Engineer: The target is the 3'-phosphate/5'-hydroxy nucleic acid ligase from Anaerobium acetethylicum.

Target sequence: MITKNDMEKISPFVWKIDKKFRHGMNVPAMIFASEKIMEDVLRDRSIEQLLNVTSLPGIQKAAMVMPDVHI

Starting minibinder: DKEERLKALKELIKFLVQMLISDDRFKNKEDEVEDIAKSLRGVKSPEDLQPFLKKFIKSLGLDNLTIKHIKIKDSPRVSPIFIIMFQ

Structure prediction before any mutation:
Amino acid sequence: MITKNDMEKISPFVWKIDKKFRHGMNVPAMIFASEKIMEDVLRDRSIEQLLNVTSLPGIQKAAMVMPDVHI
Amino acid sequence: DKEERLKALKELIKFLVQMLISDDRFKNKEDEVEDIAKSLRGVKSPEDLQPFLKKFIKSLGLDNLTIKHIKIKDSPRVSPIFIIMFQ
């Protein structure tokens, strides 16, 4: 289960999961969302899928998502 | 909501520009990077980013890099994952 404690909040809209968080991550995961949206995103499996993408061979720099959660 | 998404989009664009500026593969392409940074700052929607960046990367002869959007399964409210692939 991924929580806010597993992330670094770099700024009000920028969150990072360092690549050392899991074995096999080749890049960090970056999430561009407010804290309110982040709390909604953490309730589903979207971050787990993002982390899976960080392990792709040949991936560069970061896996990035901008959640577009609405009511 | 919409204003929060716009703010998050601007932060994503800022991060992309920083990656371009700091990457050795874009070394000696400072004028081109500056041009794309100006263009990206005007983007109002995430779906407009990919064609712009793909055109830019191809125009610079960086054929080894591609930009992909990967759909997140079972979470239709989250944008596709935006990645850069070395091929």

Analyst: All structures and binding effects here are computed predictions, not experimental measurements.

Engineer: The first round is S79L. Binder S79, on strand 2, hydrogen-bonds to the backbone of target M66. Where is the variant predicted to land relative to the start?

Analyst: Above it, so it becomes the current lead. L79 trades that bond for packing against target S46, V65 and P67. This largely nonpolar patch probably suits leucine better than a small polar side chain.

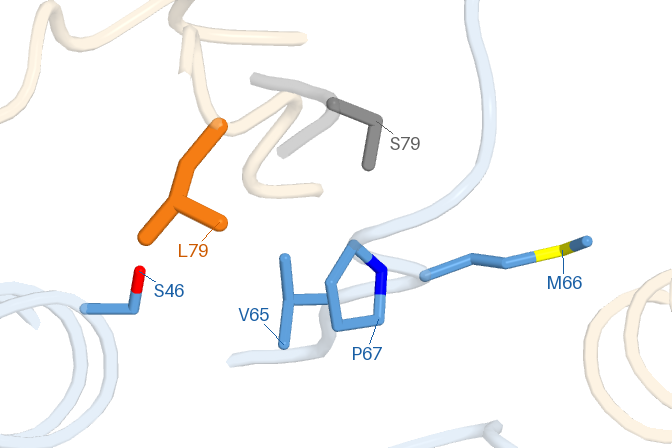
S79L beside target S46, V65, M66 and P67, with the old side chain gray, the new one orange and target residues blue. Throughout, dashed lines are the polar contacts of just the one model drawn; the description keeps to bonds found in a majority of the models.

Engineer: Binder R5 forms a salt bridge with target D68, E11 rests on target V14 and F32, and S75 hydrogen-bonds to target D44. Does R5A/E11D/S75D improve predicted binding?

Analyst: No, it is predicted to bind far worse, and no reliable pose emerges. Losing the salt bridge and placing an acid near target D44 could both hurt, but the mutations cannot be separated.

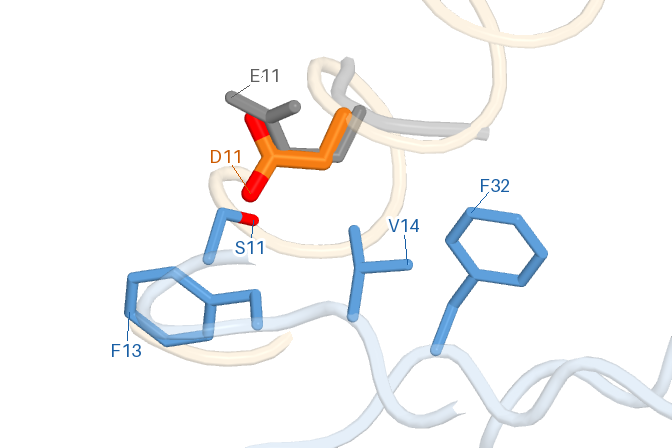
E11D with target S11, F13, V14 and F32.

Engineer: Binder F15, on helix 1, lies against target M30, F32, A62 and M64. Before I order F15L, is it expected to hurt?

Analyst: Yes, predicted binding suffers. Leucine still meets target M30 and F32 but loses A62 and M64, suggesting that the larger ring is needed to span this hydrophobic surface.

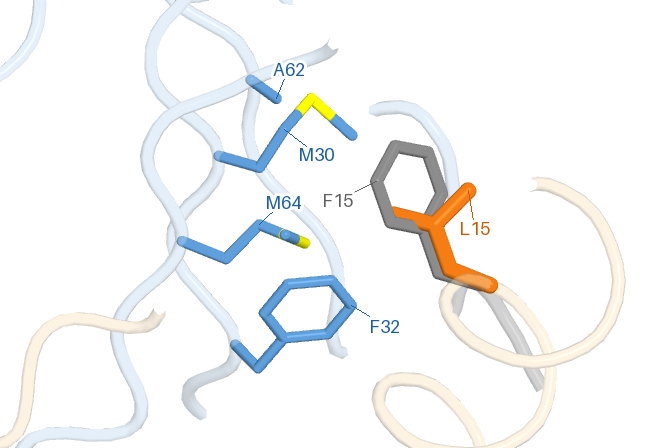
F15L with target M30, F32, A62 and M64.

Engineer: Binder A8 touches target F13 and M66, L16 touches target M64, and I84 packs and pairs backbones with target Q60. Characterise A8E/L16M/I84E.

Analyst: Strongly unfavourable in the prediction, with no trustworthy placement of the binder. Burying new charges at nonpolar positions may be costly, though no single mutation can be blamed.

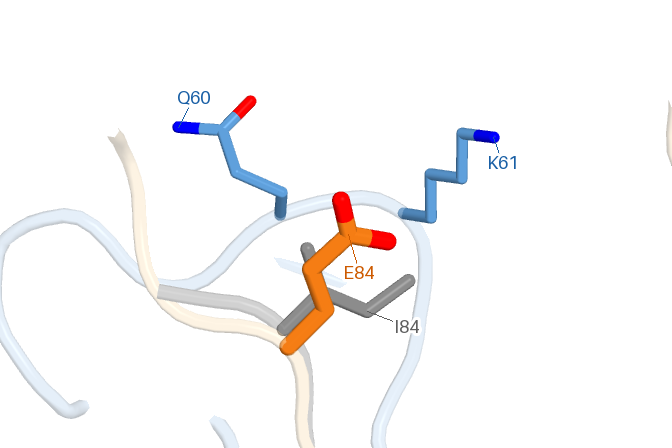
I84E with target Q60 and K61.

Engineer: With L16A alone, shortening that contact to target M64, would the modelled binder hold more firmly?

Analyst: No, less firmly, by the prediction. Alanine makes no lasting target contact, so it probably leaves the methionine less well covered.

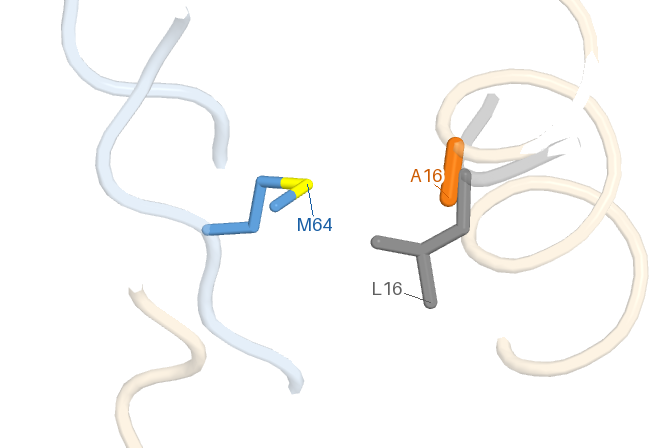
L16A with target M64.

Engineer: Binder R77 forms a salt bridge with target D44, hydrogen-bonds to target S46 and the D40 backbone, and touches V41. Where does R77E land against the current lead?

Analyst: Below it in predicted binding. Glutamate leaves that network for target H70 and I71, plausibly because the acidic patch repels it.

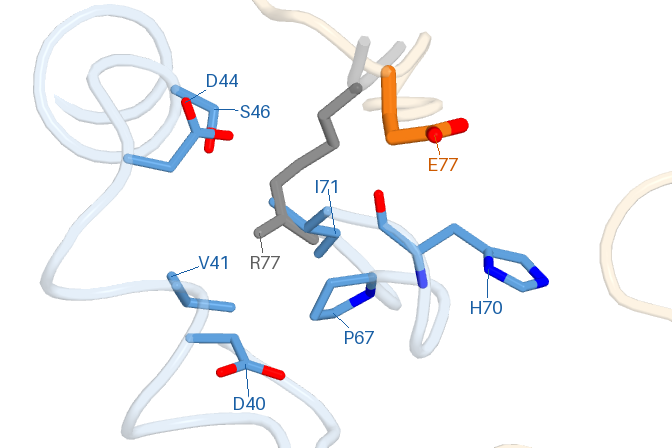
R77E with target D40, V41, D44, S46, H70 and I71.

Engineer: Binder K7, on helix 1, leans on target F13. Does K7V raise predicted binding?

Analyst: No, it is predicted to stay about the same. Valine also touches target F13, so the charge seems dispensable. The current lead keeps K7.

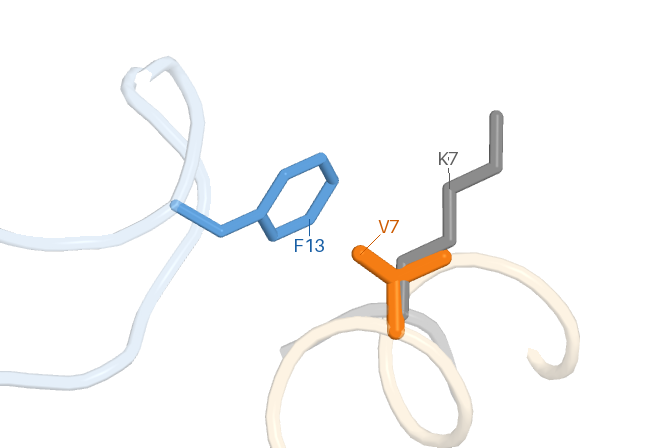
K7V with target F13.

Engineer: Before I order K7F, at that same contact with target F13, should I expect harm?

Analyst: No, it is predicted to be essentially neutral. The new ring meets target F13, but an aromatic partner apparently adds nothing.

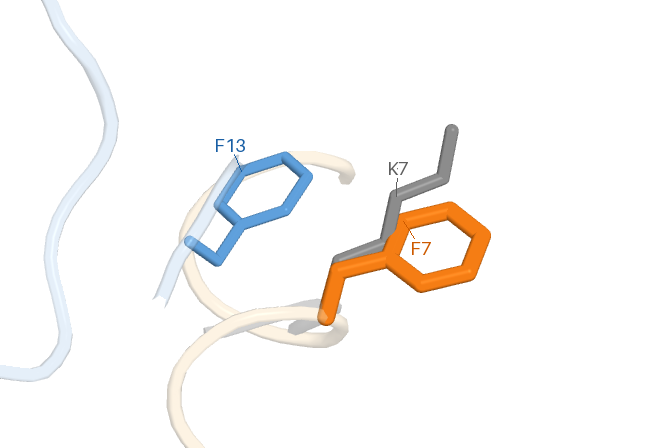
K7F with target F13.

Engineer: Binder R5 and D23 form salt bridges with target D68 and K61 respectively, while binder K73 has no stable contact. Characterise R5K/D23A/K73M.

Analyst: Very unfavourable: predicted binding falls sharply. K5 only grazes target M66 and D68, and neither A23 nor M73 holds a contact. Losing both salt bridges is a likely cause, though their shares are unknown.

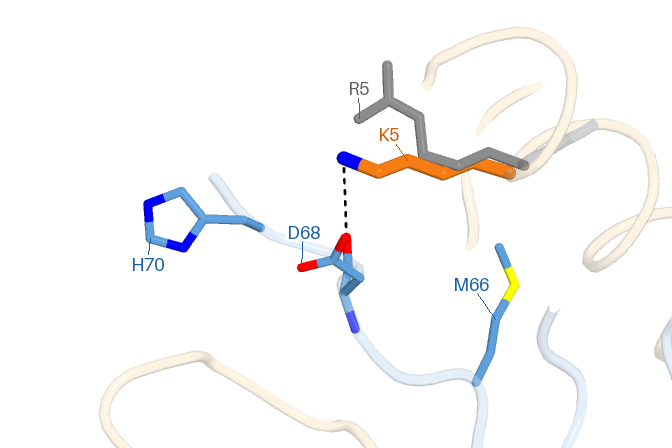
R5K with target M66, D68 and H70.

Engineer: Would K7A, trimming the lysine that touches target F13, give a firmer modelled hold?

Analyst: No, the predicted hold is about as firm as before. Even alanine reaches target F13, so side-chain identity seems to matter little here.

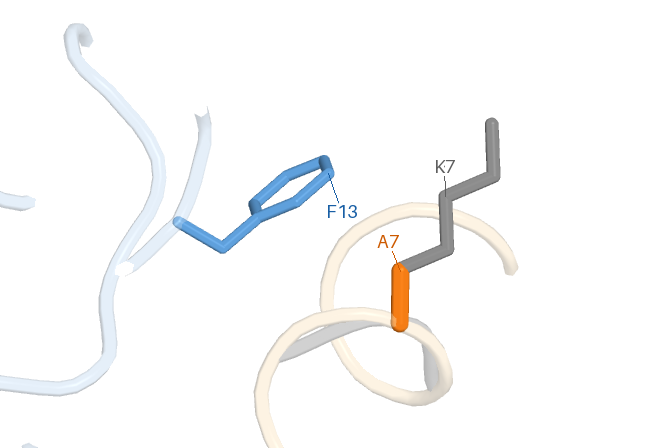
K7A with target F13.

Engineer: Binder L12 sits on target F32 and M64, F15 on those plus M30 and A62, and binder I81 on target L50, V53 and V65. Where does L12M/F15L/I81G land?

Analyst: Far below the current lead in the prediction. M12 keeps both partners, L15 loses target A62, and G81 merely brushes target M64 and V65. F15L was unfavourable alone and probably contributes, while the other two are not isolated.

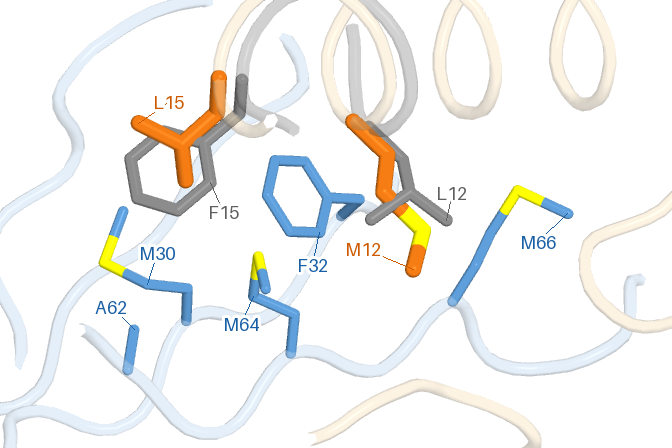
F15L and L12M with target M30, F32, A62, M64 and M66.

Engineer: Binder R5 pairs with target D68, I72 touches target D44, R45, S46 and Q49, and binder S75 bonds to target D44. Does R5H/I72V/S75L improve predicted binding?

Analyst: No, it is predicted to bind worse. The binder shifts, with H5 meeting target I37, P67 and V69, V72 losing steady contact, and L75 reaching target S46 and Q49. The old residues may together help fix its position.

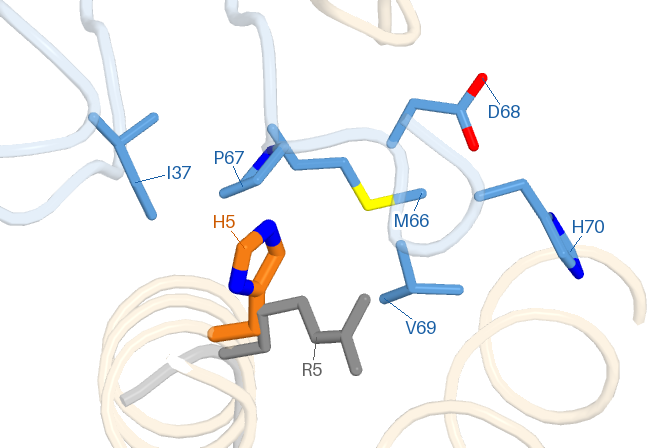
R5H with target I37, P67, D68 and V69.

Engineer: Binder K7 touches target F13, E11 touches target V14 and F32, and R77 engages the patch around target D44. Before I order K7I/E11L/R77Y, is it expected to hurt?

Analyst: Yes, predicted binding suffers. I7 keeps target F13, L11 adds it, and Y77 lies on target D40 and V69. New backbone bonds form nearby, but may not repay the loss of arginine's polar network. The mutation at 11 could also contribute.

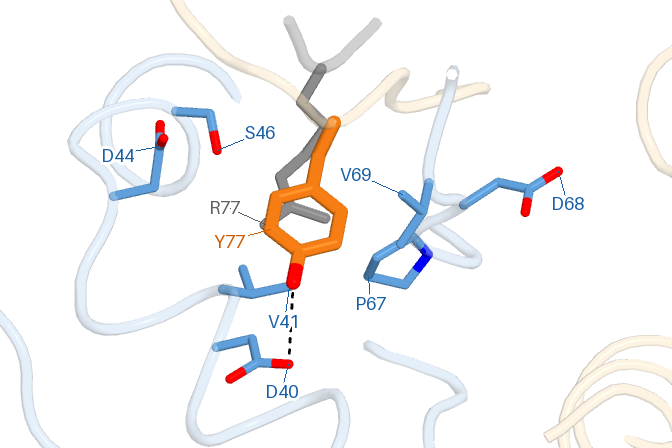
R77Y with target D40, D44, S46 and V69.

Engineer: Characterise E11I alone, replacing the glutamate that rests on target V14 and F32.

Analyst: Unfavourable: predicted binding drops. I11 touches target F13 and F32, while binder F15 loses target A62 and M64. The branched side chain may disturb how helix 1 sits. F15 also lost target A62 in the round containing E11L.

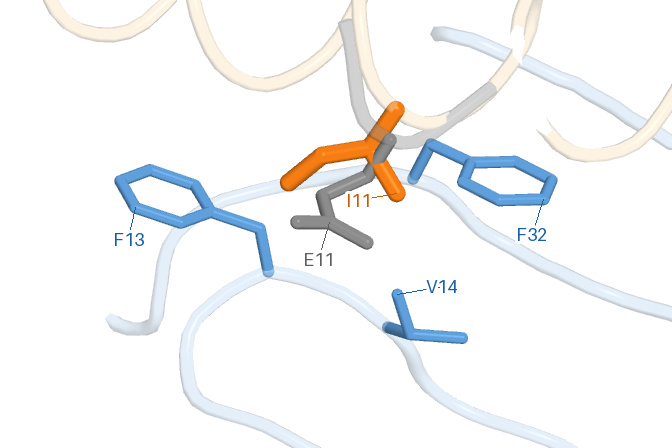
E11I with target F13, V14 and F32.

Engineer: Would L12Y, enlarging the residue against target F32 and M64, give a firmer modelled hold?

Analyst: No, the predicted hold is about the same. Tyrosine adds target V65 and M66, but binder R5, E11 and S75 each lose some packing, which may offset the gain. The current lead still carries only S79L.

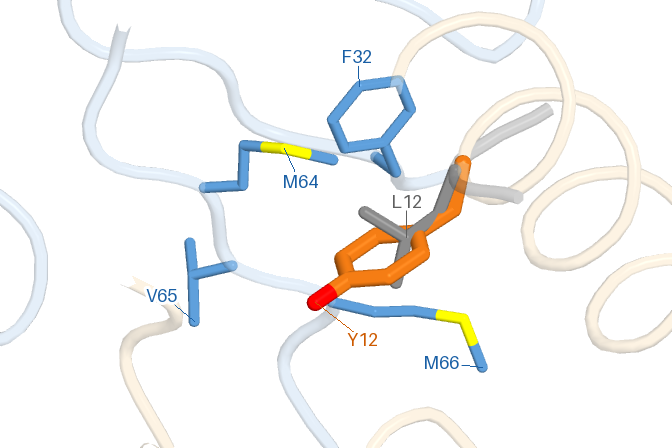
L12Y with target F32, M64, V65 and M66.

Engineer: Binder L12 touches target F32 and M64, I81 touches target L50, V53 and V65, and F86 touches target Q60. Where does L12Q/I81L/F86W land?

Analyst: Far below the current lead in predicted binding. Q12 loses target M64 and L81 loses target L50, although W86 gains hydrogen bonds to target G58 and Q60. A polar glutamine on the hydrophobic face is a plausible cause, but unproven.

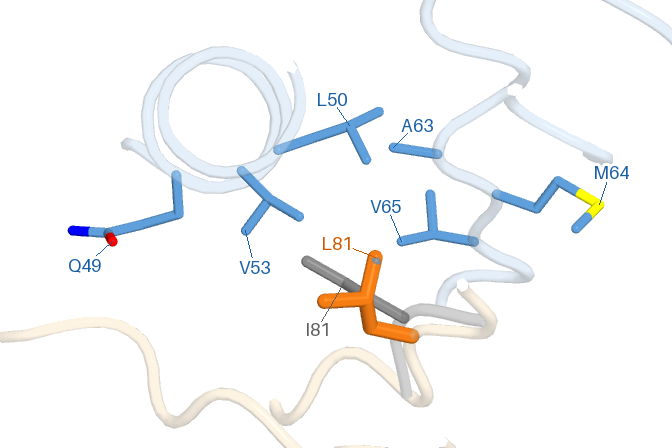
I81L with target L50, V53 and V65.

Engineer: Binder L12 contacts target F32 and M64, M19 contacts target K61 and M64, and the binder's loop residue P76 has no steady partner. Does L12M/M19I/P76K improve predicted binding?

Analyst: Yes, predicted binding goes up, and all three join the current lead. M12 meets target F32 and M66, I19 keeps target K61, and K76 has no steady partner either. Binder F82 and I84 gain packing on target M66 and K61 respectively, but other contacts disappear, so the reason is unclear.

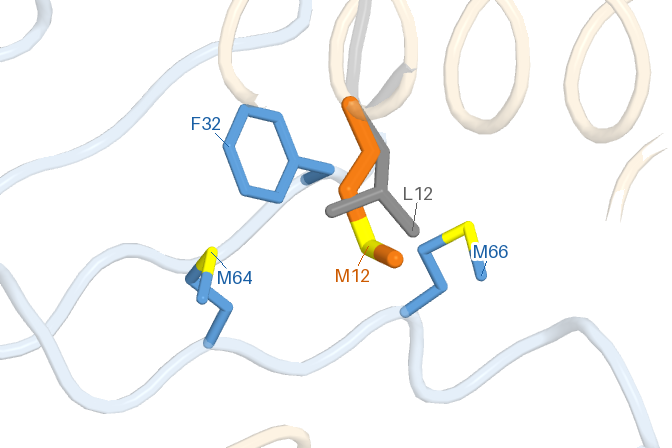
L12M with target F32, M64 and M66.

Engineer: On binder strand 2, I81 now touches target L50 and V53, I83 touches target I59, and F86 touches target Q60. Before I order I81G/I83A/F86L, is it expected to hurt?

Analyst: No, it is predicted to help, and becomes the current lead. G81 and A83 only skim the target, while L86 packs on target G58 and Q60 and bonds to the G58 backbone. Binder R5 regains its salt bridge with target D68. Smaller side chains might let the strand settle better, but I81G also appeared in a much poorer combination, so I credit only the set.

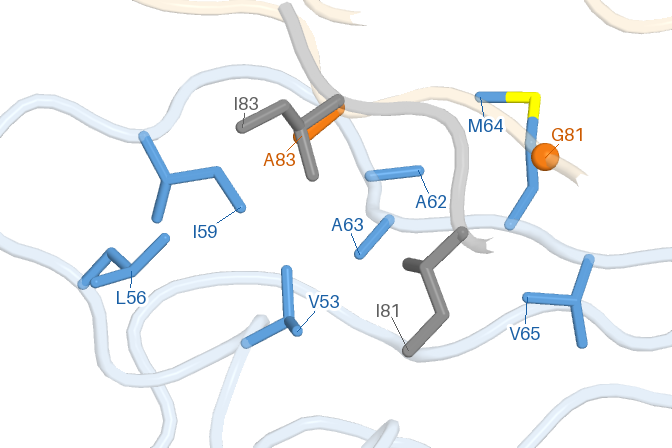
I81G and I83A with target V53, I59, A62, M64 and V65.

Engineer: Which design comes out best overall?

Analyst: The one carrying L12M/M19I/P76K/S79L/I81G/I83A/F86L. It is predicted to bind far better than the start, with a confidently modelled interface.

Final sequence: DKEERLKALKEMIKFLVQILISDDRFKNKEDEVEDIAKSLRGVKSPEDLQPFLKKFIKSLGLDNLTIKHIKIKDSKRVLPGFAIMLQ

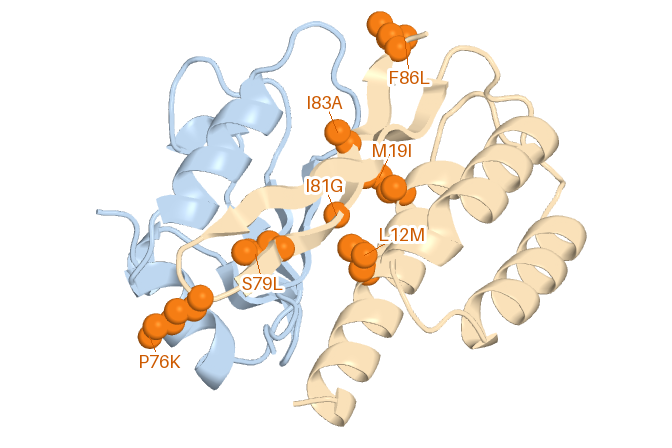
The final complex, with the target pale blue, the binder pale orange and side chains that differ from the start as orange spheres.

Engineer: What does this target want from a binder?

Analyst: The predictions favour a helix covering the hydrophobic face formed by target M30, F32, M64 and M66. On the binder, that means an aromatic F15, a leucine-sized residue at 16, and a sizeable, mostly nonpolar residue at 12. Position 7 is permissive.

They also favour a strand pairing with the target backbone at G58, Q60, M64, M66 and D68. Leucine at binder 79, against target V65 and P67, is the only gain traced to one mutation. Small residues at 81 and 83 are favoured in combination with L86.

Around the edges, the predictions favour complementary charges: binder R5 with target D68, D23 with target K61, and R77 with the target's acidic D40 and D44 patch. In the final model, binder K76 and R77 both pair with target D40.

They argue against shrinking binder F15 or L16, putting isoleucine at 11, or reversing the charge at 77. Less certainly, since these came in combinations, avoid removing the salt bridges at 5 and 23, placing glutamine at 12, or adding acids at 8, 75 and 84.